Researcher: A tryptophan sits on a strand at our site on the SnoaL-like protein from Panacagrimonas. The binder is an antibody Fv, numbered sequentially along each chain.

Target: MKDLVALSNRIVAAYNAKDFDTLKSLVHPDLDFSHVNRGFSYSKRDDLIAVLQMFAGELMPDRQMGKLERSVVDGDVIVRVASWGGTARADIPGFGSAGDRIGITICSILRFDDAGLLVEWKDFG

Starting design: VH: QVQLKESGPGLVQPSQTLSLTCTVSGFSPTVSSVNWVRQATGRGLEWMGGVLGSTVPSYNSALKSRLTITRDTSKSQVFLKMHSLQSEDTATYYCARADIEGGELKNYFPAWGQGTTVTVSS VL: DIQMTQSPASLSASLGETVTIECRASEDIRNKLAWYQQKPGKSPQLLIYNANTLETGVPSRFSGSGSGTQYSLKINSLQSEDVASYFCQHHLSLPVTFGGGTKLELK

Structure prediction before any mutation:
Amino acid sequence: MKDLVALSNRIVAAYNAKDFDTLKSLVHPDLDFSHVNRGFSYSKRDDLIAVLQMFAGELMPDRQMGKLERSVVDGDVIVRVASWGGTARADIPGFGSAGDRIGITICSILRFDDAGLLVEWKDFG
Amino acid sequence: QVQLKESGPGLVQPSQTLSLTCTVSGFSPTVSSVNWVRQATGRGLEWMGGVLGSTVPSYNSALKSRLTITRDTSKSQVFLKMHSLQSEDTATYYCARADIEGGELKNYFPAWGQGTTVTVSS
Amino acid sequence: DIQMTQSPASLSASLGETVTIECRASEDIRNKLAWYQQKPGKSPQLLIYNANTLETGVPSRFSGSGSGTQYSLKINSLQSEDVASYFCQHHLSLPVTFGGGTKLELK
């Protein structure tokens, strides 16, 4: 039995630190990612990582996933509630304008395989 | 208005390195990707790779070992460098724009350059 | 990689006819399919994305349909300017891949 709280916290720590090499090591290459309310998905880890790199470097360099407010673990699934925010540094069509401060609460459903790699990531924000 | 324009040599020798330039204008590089797609005579289109935003490259695994795609720091030019050319690399090479919207990487191409024809002599 | 199979390879039709071009993906592409028109000596031009959404400026006689692994491009009331090659392309994930093309000619 993996400690899913600890695994999910390692994901968030790598995300916040912009440590994409560590993030890649924690995520299965065939990750099934979706952002349910924005209506998009990725079926490959590296497609998601490329967009995360662009956000971290250019579009929202100060973005952070915040404090874990609540979690529920069931089997290989953890549900996490945490804040997320940052400042848009450029106009992002369909997202926001340069200078916009964004702050939301995100519910994330994360599922891990037996090796402890993230295989499913659903964000509700 | 022309958003992308390819330039480079028309004729190259086998085993040489191909260098192409895509000059871009009229769109924001921070919310787009610039992609290279080639088309051999009588063959379909092949996505080669691209650069997302300013610095994040992606490559077709079949070409990755000999292909480098980079972007000028001014973000007005995107470069393709491909080593070890062979006759099957004879093609028209296009650069094309894909957009990012709302965090979604859209992997289809609403804008294309005119293309540049490269012949690898046999 | 996802393989795209396009049929027919060539097609002849008369002005005013309705034509249909087929595209099959080797796996479910979740409606992430684009269609391009390429006239001789010209670059490809986007017609449709997300299976059935027309790009701005594309005539309404073009339409797309399908889901899962099977998709179609339809051209109603064929015009002489529609003489071109047509390509499908999935846009689900990288690498993106294209169908082999359909050459459309007038009878």
């Amino acid at each position: 039995m993996k400690d899913l709280v600890a695994l999910s916290n390692r994901i968030v720590a790598a995300y916040n630190a912009k440590d994409f090499d560590t993030l890649k090591s924690l995520v299965h290459p065939d990750l099934d990612f979706s952002h349910v309310n924005r209506g998009f998905s990725y079926s490959k880890r590296d497609d998601l990582i490329a967009v995360l790199q662009m956000f971290a470097g250019e579009l929202m360099p100060d973005r952070q996933m915040g404090k874990l407010e609540r979690s529920v673990v069931d089997g290989d699934v953890i549900v996490r509630v945490a804040s997320w925010g940052g400042t848009a540094r450029a106009d992002i069509p369909g997202f926001g304008s340069a200078g916009d401060r964004i702050g939301i609460t995100i519910c994330s459903i994360l599922r891990f395989d037996d090796a402890g790699l993230l295989v499913e990531w659903k964000d509700f924000g | 208005q022309v958003q992308l324009k390819e330039s480079g040599p028309g004729l190259v020798q086998p085993s040489q390195t191909l260098s192409l330039t895509c000059t871009v204008s009229g769109f924001s590089p921070t919310v787009s990707s610039v992609n290279w797609v080639r088309q051999a005579t009588g063959r379909g289109l092949e996505w080669m790779g691209g650069v997302l935003g300013s610095t994040v490259p992606s490559y077709n695994s079949a070409l990755k070992s000999r292909l480098t795609i980079t972007r000028d720091t001014s973000k007005s030019q995107v470069f393709l460098k491909m080593h070890s050319l062979q006759s099957e690399d004879t093609a028209t090479y296009y650069c094309a724009r894909a957009d990012i919207e709302g965090g979604e990487l859209k992997n289809y191409f609403p804008a294309w350059g005119q293309g540049t024809t490269v012949t690898v002599s046999s | 990689d996802i393989q795209m199979t396009q049929s027919p390879a060539s097609l002849s039709a008369s002005l005013g006819e309705t034509v249909t071009i087929e595209c099959r993906a080797s796996e479910d592409i979740r409606n992430k399919l684009a269609w391009y028109q390429q006239k001789p000596g010209k670059s490809p031009q986007l017609l449709i994305y997300n299976a059935n959404t027309l790009e701005t400026g594309v005539p309404s006689r073009f339409s797309g349909s399908g889901s899962g692994t099977q998709y179609s491009l339809k051209i109603n009331s064929l015009q002489s300017e529609d003489v071109a090659s047509y390509f499908c392309q999935h846009h689900l994930s990288l690498p993106v891949t294209f169908g082999g093309g359909t050459k459309l000619e007038l009878k």

Modeller: All structures and binding effects here are computed rather than measured, so they may be mistaken.

Researcher: What does heavy-chain Val56Ser + light-chain Leu92Phe + light-chain Leu94Asp do?

Modeller: Val56 rests against target Ala50 and Gln53, Leu92 grazes target Ser43, and Leu94 meets target Asp47 through packing and a backbone hydrogen bond. The variant is far inferior by the score to the start, which remains the incumbent. No reliable pose emerges, though aspartate could repel Asp47.

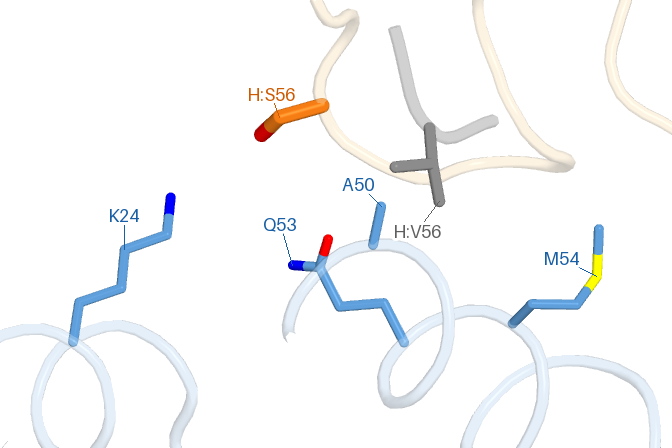
Heavy-chain Val56Ser, old side chain gray and new orange, with target Ala50, Gln53 and Met54 in blue. Throughout, dashed lines are the polar contacts of just the one model drawn; the text goes by what most predictions agree on, which may be fewer bonds.

Researcher: And heavy-chain Ser54Asn + heavy-chain Val56Leu + light-chain Leu94Ile?

Modeller: Ser54 hydrogen-bonds to target Glu58 through backbone and side chain, while Val56 and Leu94 sit as just described. This too is far inferior by the score. Its placement is uncertain, so contacts cannot explain the cost of such conservative substitutions.

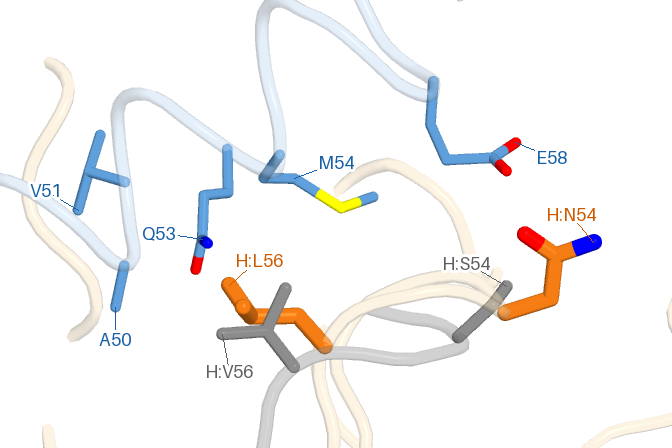
Heavy-chain Ser54Asn + Val56Leu with target Ala50, Gln53 and Glu58.

Researcher: What about heavy-chain Glu101Tyr?

Modeller: The glutamate, in CDR-H3, only brushes target Pro93. Tyrosine is superior by the score and joins the incumbent. It lies against target Pro93 and Gly94, an uncharged loop surface that probably suits a ring better than a carboxylate. The gain comes despite heavy-chain Ile100 losing its packing against target Met54, and heavy-chain Leu105 against target Tyr42 and Val51.

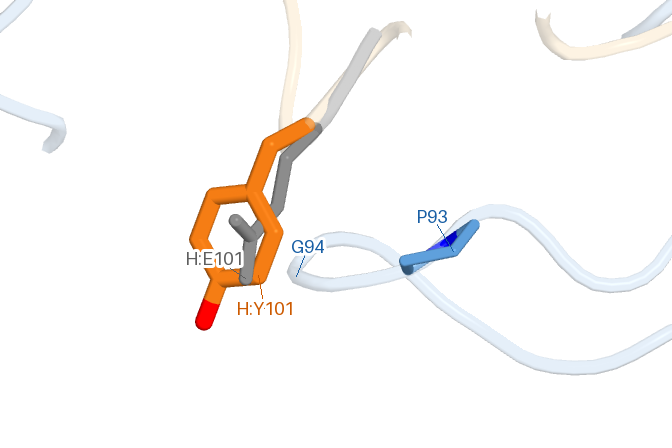
Heavy-chain Glu101Tyr with target Pro93 and Gly94.

Researcher: How does heavy-chain Leu52Glu + light-chain Leu92Gly + light-chain Ser93Gly fare?

Modeller: Leu52 covers target Ala50, Val51 and Met54. Both light-chain residues skim target Ser43, and Ser93 also skims target Lys44 and Asp47. By the score, the variant is far inferior. It has no dependable pose; charge on a nonpolar helix face and glycines loosening CDR-L3 are both plausible causes.

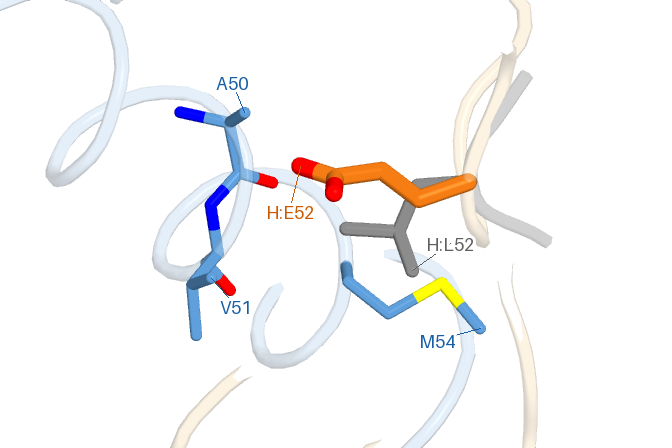
Heavy-chain Leu52Glu, overlaid on the earlier pose, with target Ala50, Val51 and Met54.

Researcher: And heavy-chain Thr55Ala + heavy-chain Leu105Asn + light-chain Ser93Tyr?

Modeller: Thr55 just reaches target Glu58, the Leu105 backbone hydrogen-bonds to target Tyr42, and Ser93 has those same glancing contacts. The combination is far inferior by the score. Without a trustworthy pose, the cause stays open.

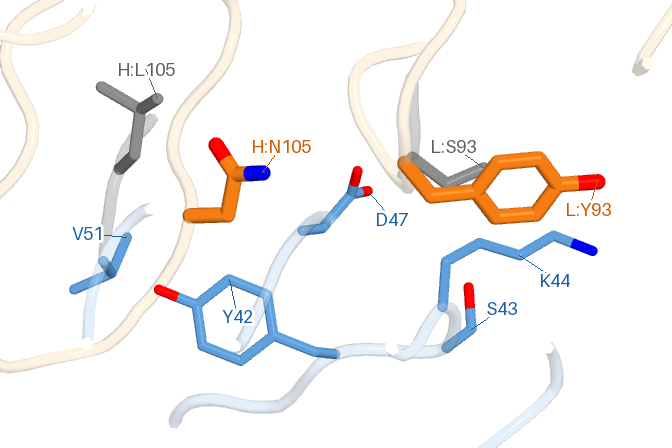
Heavy-chain Leu105Asn + light-chain Ser93Tyr, overlaid on the earlier pose, with target Tyr42, Ser43, Lys44 and Asp47.

Researcher: What happens with heavy-chain Ile100Leu + Gly103Phe?

Modeller: Ile100 lightly touches target Leu59 and Pro93, and Gly103 offers a backbone hydrogen bond to target Tyr42. The pair is superior by the score, and both carry forward. Leu100 meets target Phe55. Phe103 keeps the bond and nestles among target Phe40, Phe55, Trp84 and Phe95. Filling that aromatic pocket likely helps, though neither substitution is isolated.

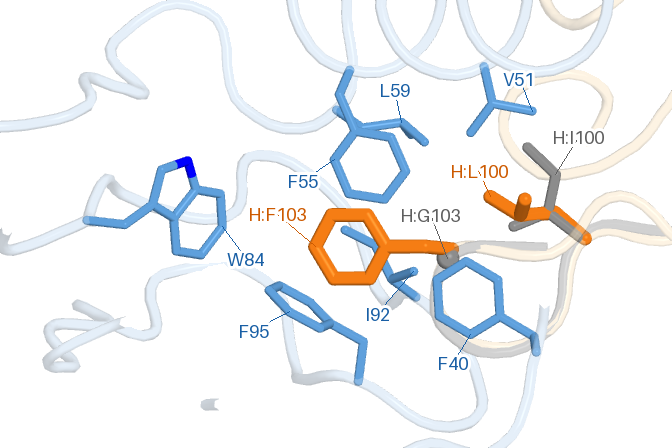
Heavy-chain Ile100Leu + Gly103Phe with target Phe40, Phe55, Trp84 and Phe95.

Researcher: What about heavy-chain Thr55Val + Glu104Gln?

Modeller: Thr55 now lacks a steady partner, and Glu104 leans on target Phe40. This variant is inferior by the score. Gln104 retains Phe40, while Val55 contacts target Ala50, Gln53 and Met54 as heavy-chain Val56 loses Ala50 and Gln53. Packing is largely exchanged, which does not clearly explain the decline.

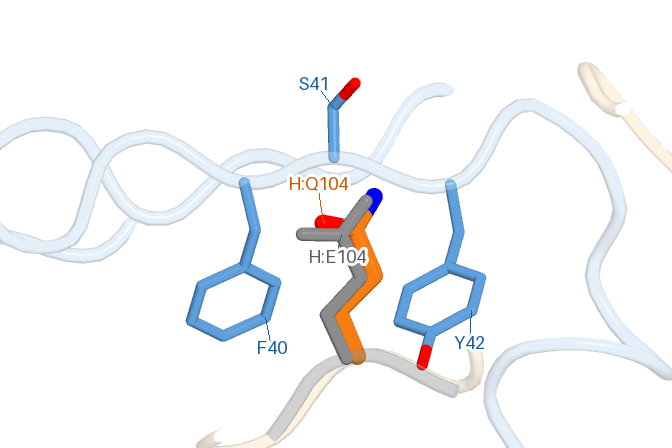
Heavy-chain Glu104Gln with target Phe40, Ser41 and Tyr42.

Researcher: And heavy-chain Glu104Gln alone?

Modeller: Starting again from glutamate against target Phe40, the result is about level by the score, so the incumbent stays. Glutamine keeps that contact and hydrogen-bonds to the backbone of target Ser41. The charge seems dispensable, and the preceding loss points to Val55, at least alongside Gln104.

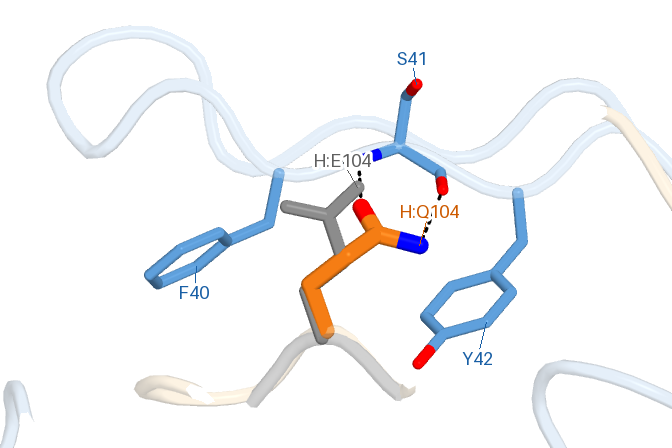
Heavy-chain Glu104Gln beside target Phe40, Ser41 and Tyr42.

Researcher: How about heavy-chain Ser32Arg + Val56Phe + Phe103Tyr?

Modeller: Ser32 grazes target Met54, Val56 touches target Ala50 and Gln53, and Phe103 occupies the aromatic pocket. The variant is far inferior by the score. Arg32 finds no lasting partner, and Phe56 meets target Gln53 and Met54. Tyr103 keeps the pocket contacts and backbone bond, adding target Val51 and Leu52. Burying its hydroxyl may be costly, but either of the other enlarged side chains could be responsible.

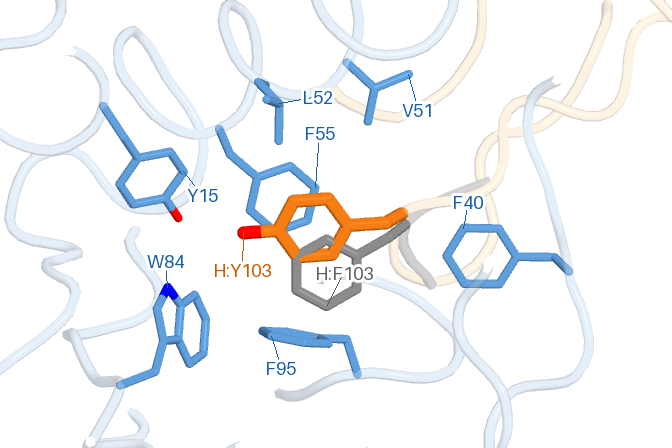
Heavy-chain Phe103Tyr with target Phe40, Val51, Leu52, Phe55, Trp84 and Phe95.

Researcher: What does heavy-chain Thr55Val + Pro57Leu + Glu104Asp do?

Modeller: Neither Thr55 nor Pro57 contacts the target steadily, while Glu104 rests on target Phe40. Superior by the score, this becomes the incumbent. Val55 again takes over from heavy-chain Val56, covering target Ala50, Gln53 and Met54. Leu57 brushes Ala50, Asp104 keeps Phe40, and heavy-chain framework Lys75 gains a salt bridge to target Glu58. Since Val55 also appears in an inferior variant, its value probably depends on the accompanying substitutions.

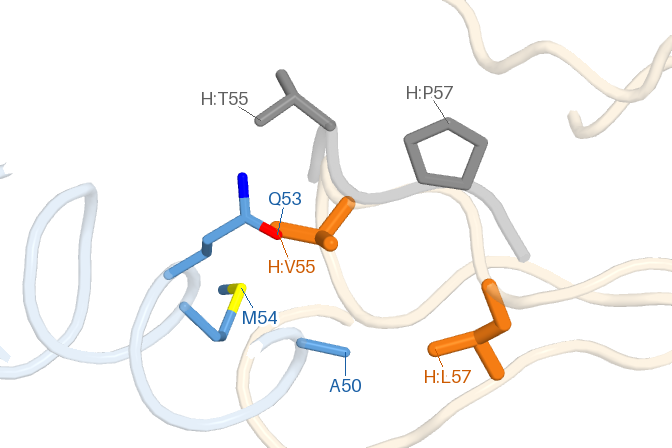
Heavy-chain Thr55Val + Pro57Leu with target Ala50, Gln53 and Met54.

Researcher: And heavy-chain Val55Ser + Leu100Phe + Asp104Gln?

Modeller: Val55 covers that helix patch, Leu100 now touches target Val51, and Asp104 meets target Phe40. By the score, this is inferior. Ser55 merely grazes target Glu58, Phe100 reaches target Val51 and Met54, and Gln104 keeps Phe40 while bonding to target Ser41's backbone. Despite some gains elsewhere, the Lys75 salt bridge disappears, heavy-chain Leu52 loses Val51, and heavy-chain Phe103 loses target Trp84. These losses may outweigh the new contacts.

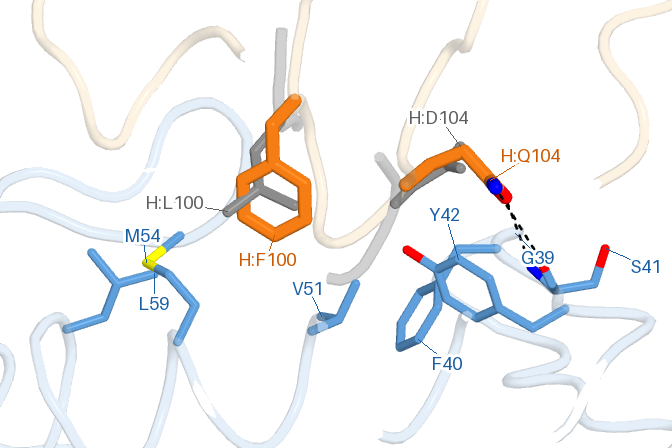
Heavy-chain Leu100Phe + Asp104Gln with target Phe40, Ser41, Val51 and Met54.

Researcher: What about heavy-chain Phe103Met?

Modeller: The ring sits among target Phe40, Val51, Phe55, Trp84 and Phe95. Methionine is roughly equivalent by the score and is not adopted. It retains Phe40, Val51, Phe55 and the backbone bond to target Tyr42, suggesting that a flexible hydrophobic side chain can replace the ring.

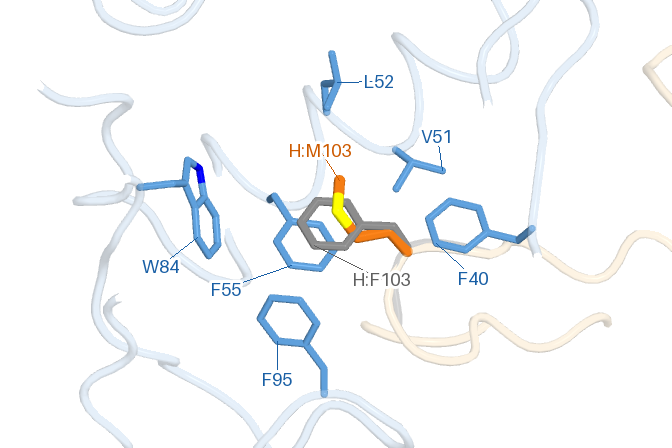
Heavy-chain Phe103Met with target Phe40, Val51, Phe55, Trp84 and Phe95.

Researcher: How does heavy-chain Leu52Ile + heavy-chain Phe103Lys + light-chain Arg30Lys fare?

Modeller: Leu52 contacts target Val51 and Met54, Phe103 fills the pocket, and Arg30 skims target Asp32, Ser41 and Ser43. The variant is far inferior by the score. Ile52 keeps only Met54, and Lys30 has no stable contact. Lys103 preserves the backbone bond but lies against target Phe55, Trp84 and Phe95. Burying charge there is a likely penalty, though not an isolated one.

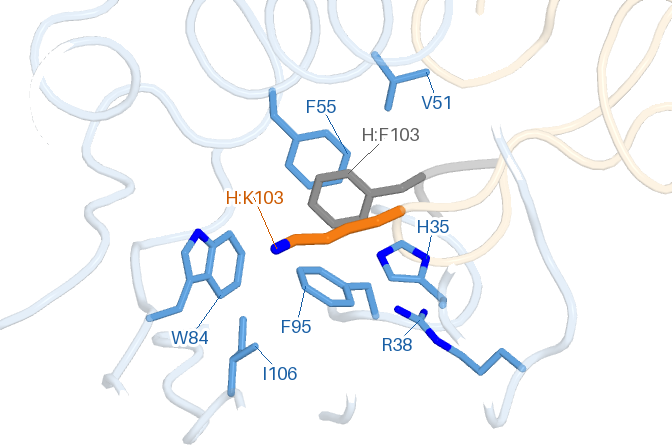
Heavy-chain Phe103Lys with target Phe55, Trp84 and Phe95.

Researcher: And light-chain Leu94Asn?

Modeller: Leucine presses against target Asp47 and hydrogen-bonds to it through the backbone. The two designs are about even by the score, so leucine stays. Asparagine also touches and hydrogen-bonds to Asp47, perhaps doing the same job, while heavy-chain Ser54 loses its bond to target Glu58.

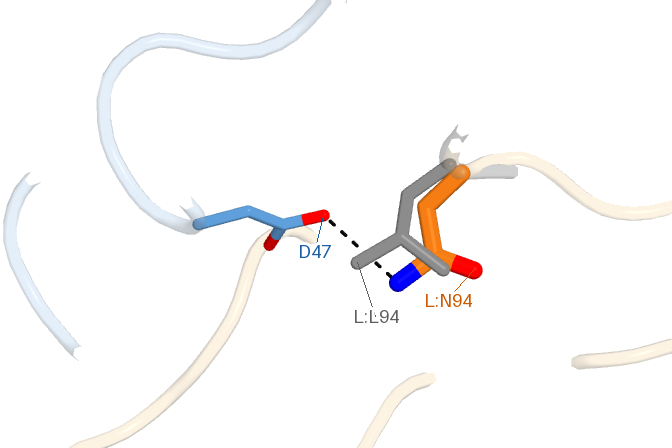
Light-chain Leu94Asn with target Asp47, the old binder overlaid on the new pose.

Researcher: Which design is best overall?

Modeller: The one carrying heavy-chain Thr55Val + Pro57Leu + Ile100Leu + Glu101Tyr + Gly103Phe + Glu104Asp. It is far superior to the start by the score, with a confidently predicted interface.

Final design: VH: QVQLKESGPGLVQPSQTLSLTCTVSGFSPTVSSVNWVRQATGRGLEWMGGVLGSVVLSYNSALKSRLTITRDTSKSQVFLKMHSLQSEDTATYYCARADLYGFDLKNYFPAWGQGTTVTVSS VL: DIQMTQSPASLSASLGETVTIECRASEDIRNKLAWYQQKPGKSPQLLIYNANTLETGVPSRFSGSGSGTQYSLKINSLQSEDVASYFCQHHLSLPVTFGGGTKLELK

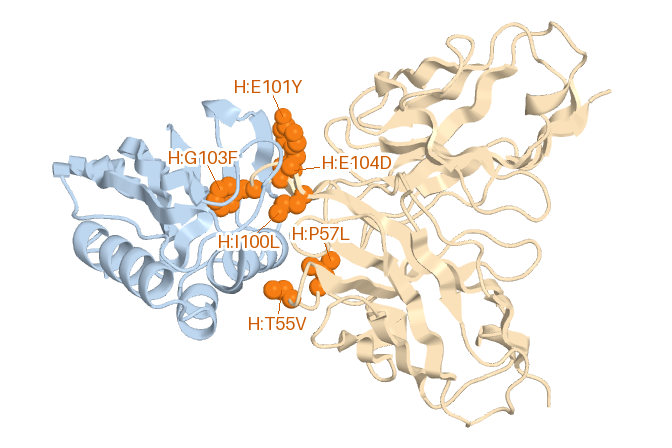
The final complex, target pale blue and binder pale orange, with substituted side chains as orange spheres.

Researcher: What does this target want from a binder?

Modeller: In the heavy chain, the predictions favor phenylalanine or methionine at 103 for the aromatic pocket, tyrosine at 101 against target Pro93 and Gly94, and aliphatic residues at 52, 55 and 100 along the helix, with Val55 supported only alongside Leu57 and Asp104. Position 104 accepts an acid or an amide against target Phe40.

Around this core, heavy-chain Ser54 and Lys75 engage target Glu58, the CDR-H3 backbone bonds to target Tyr42 and Pro93, and leucine or asparagine at light-chain 94 meets target Asp47. Less certainly, because the substitutions come in groups, the predictions disfavor charge or a hydroxyl in the pocket, and acids facing the nonpolar helix surface or Asp47.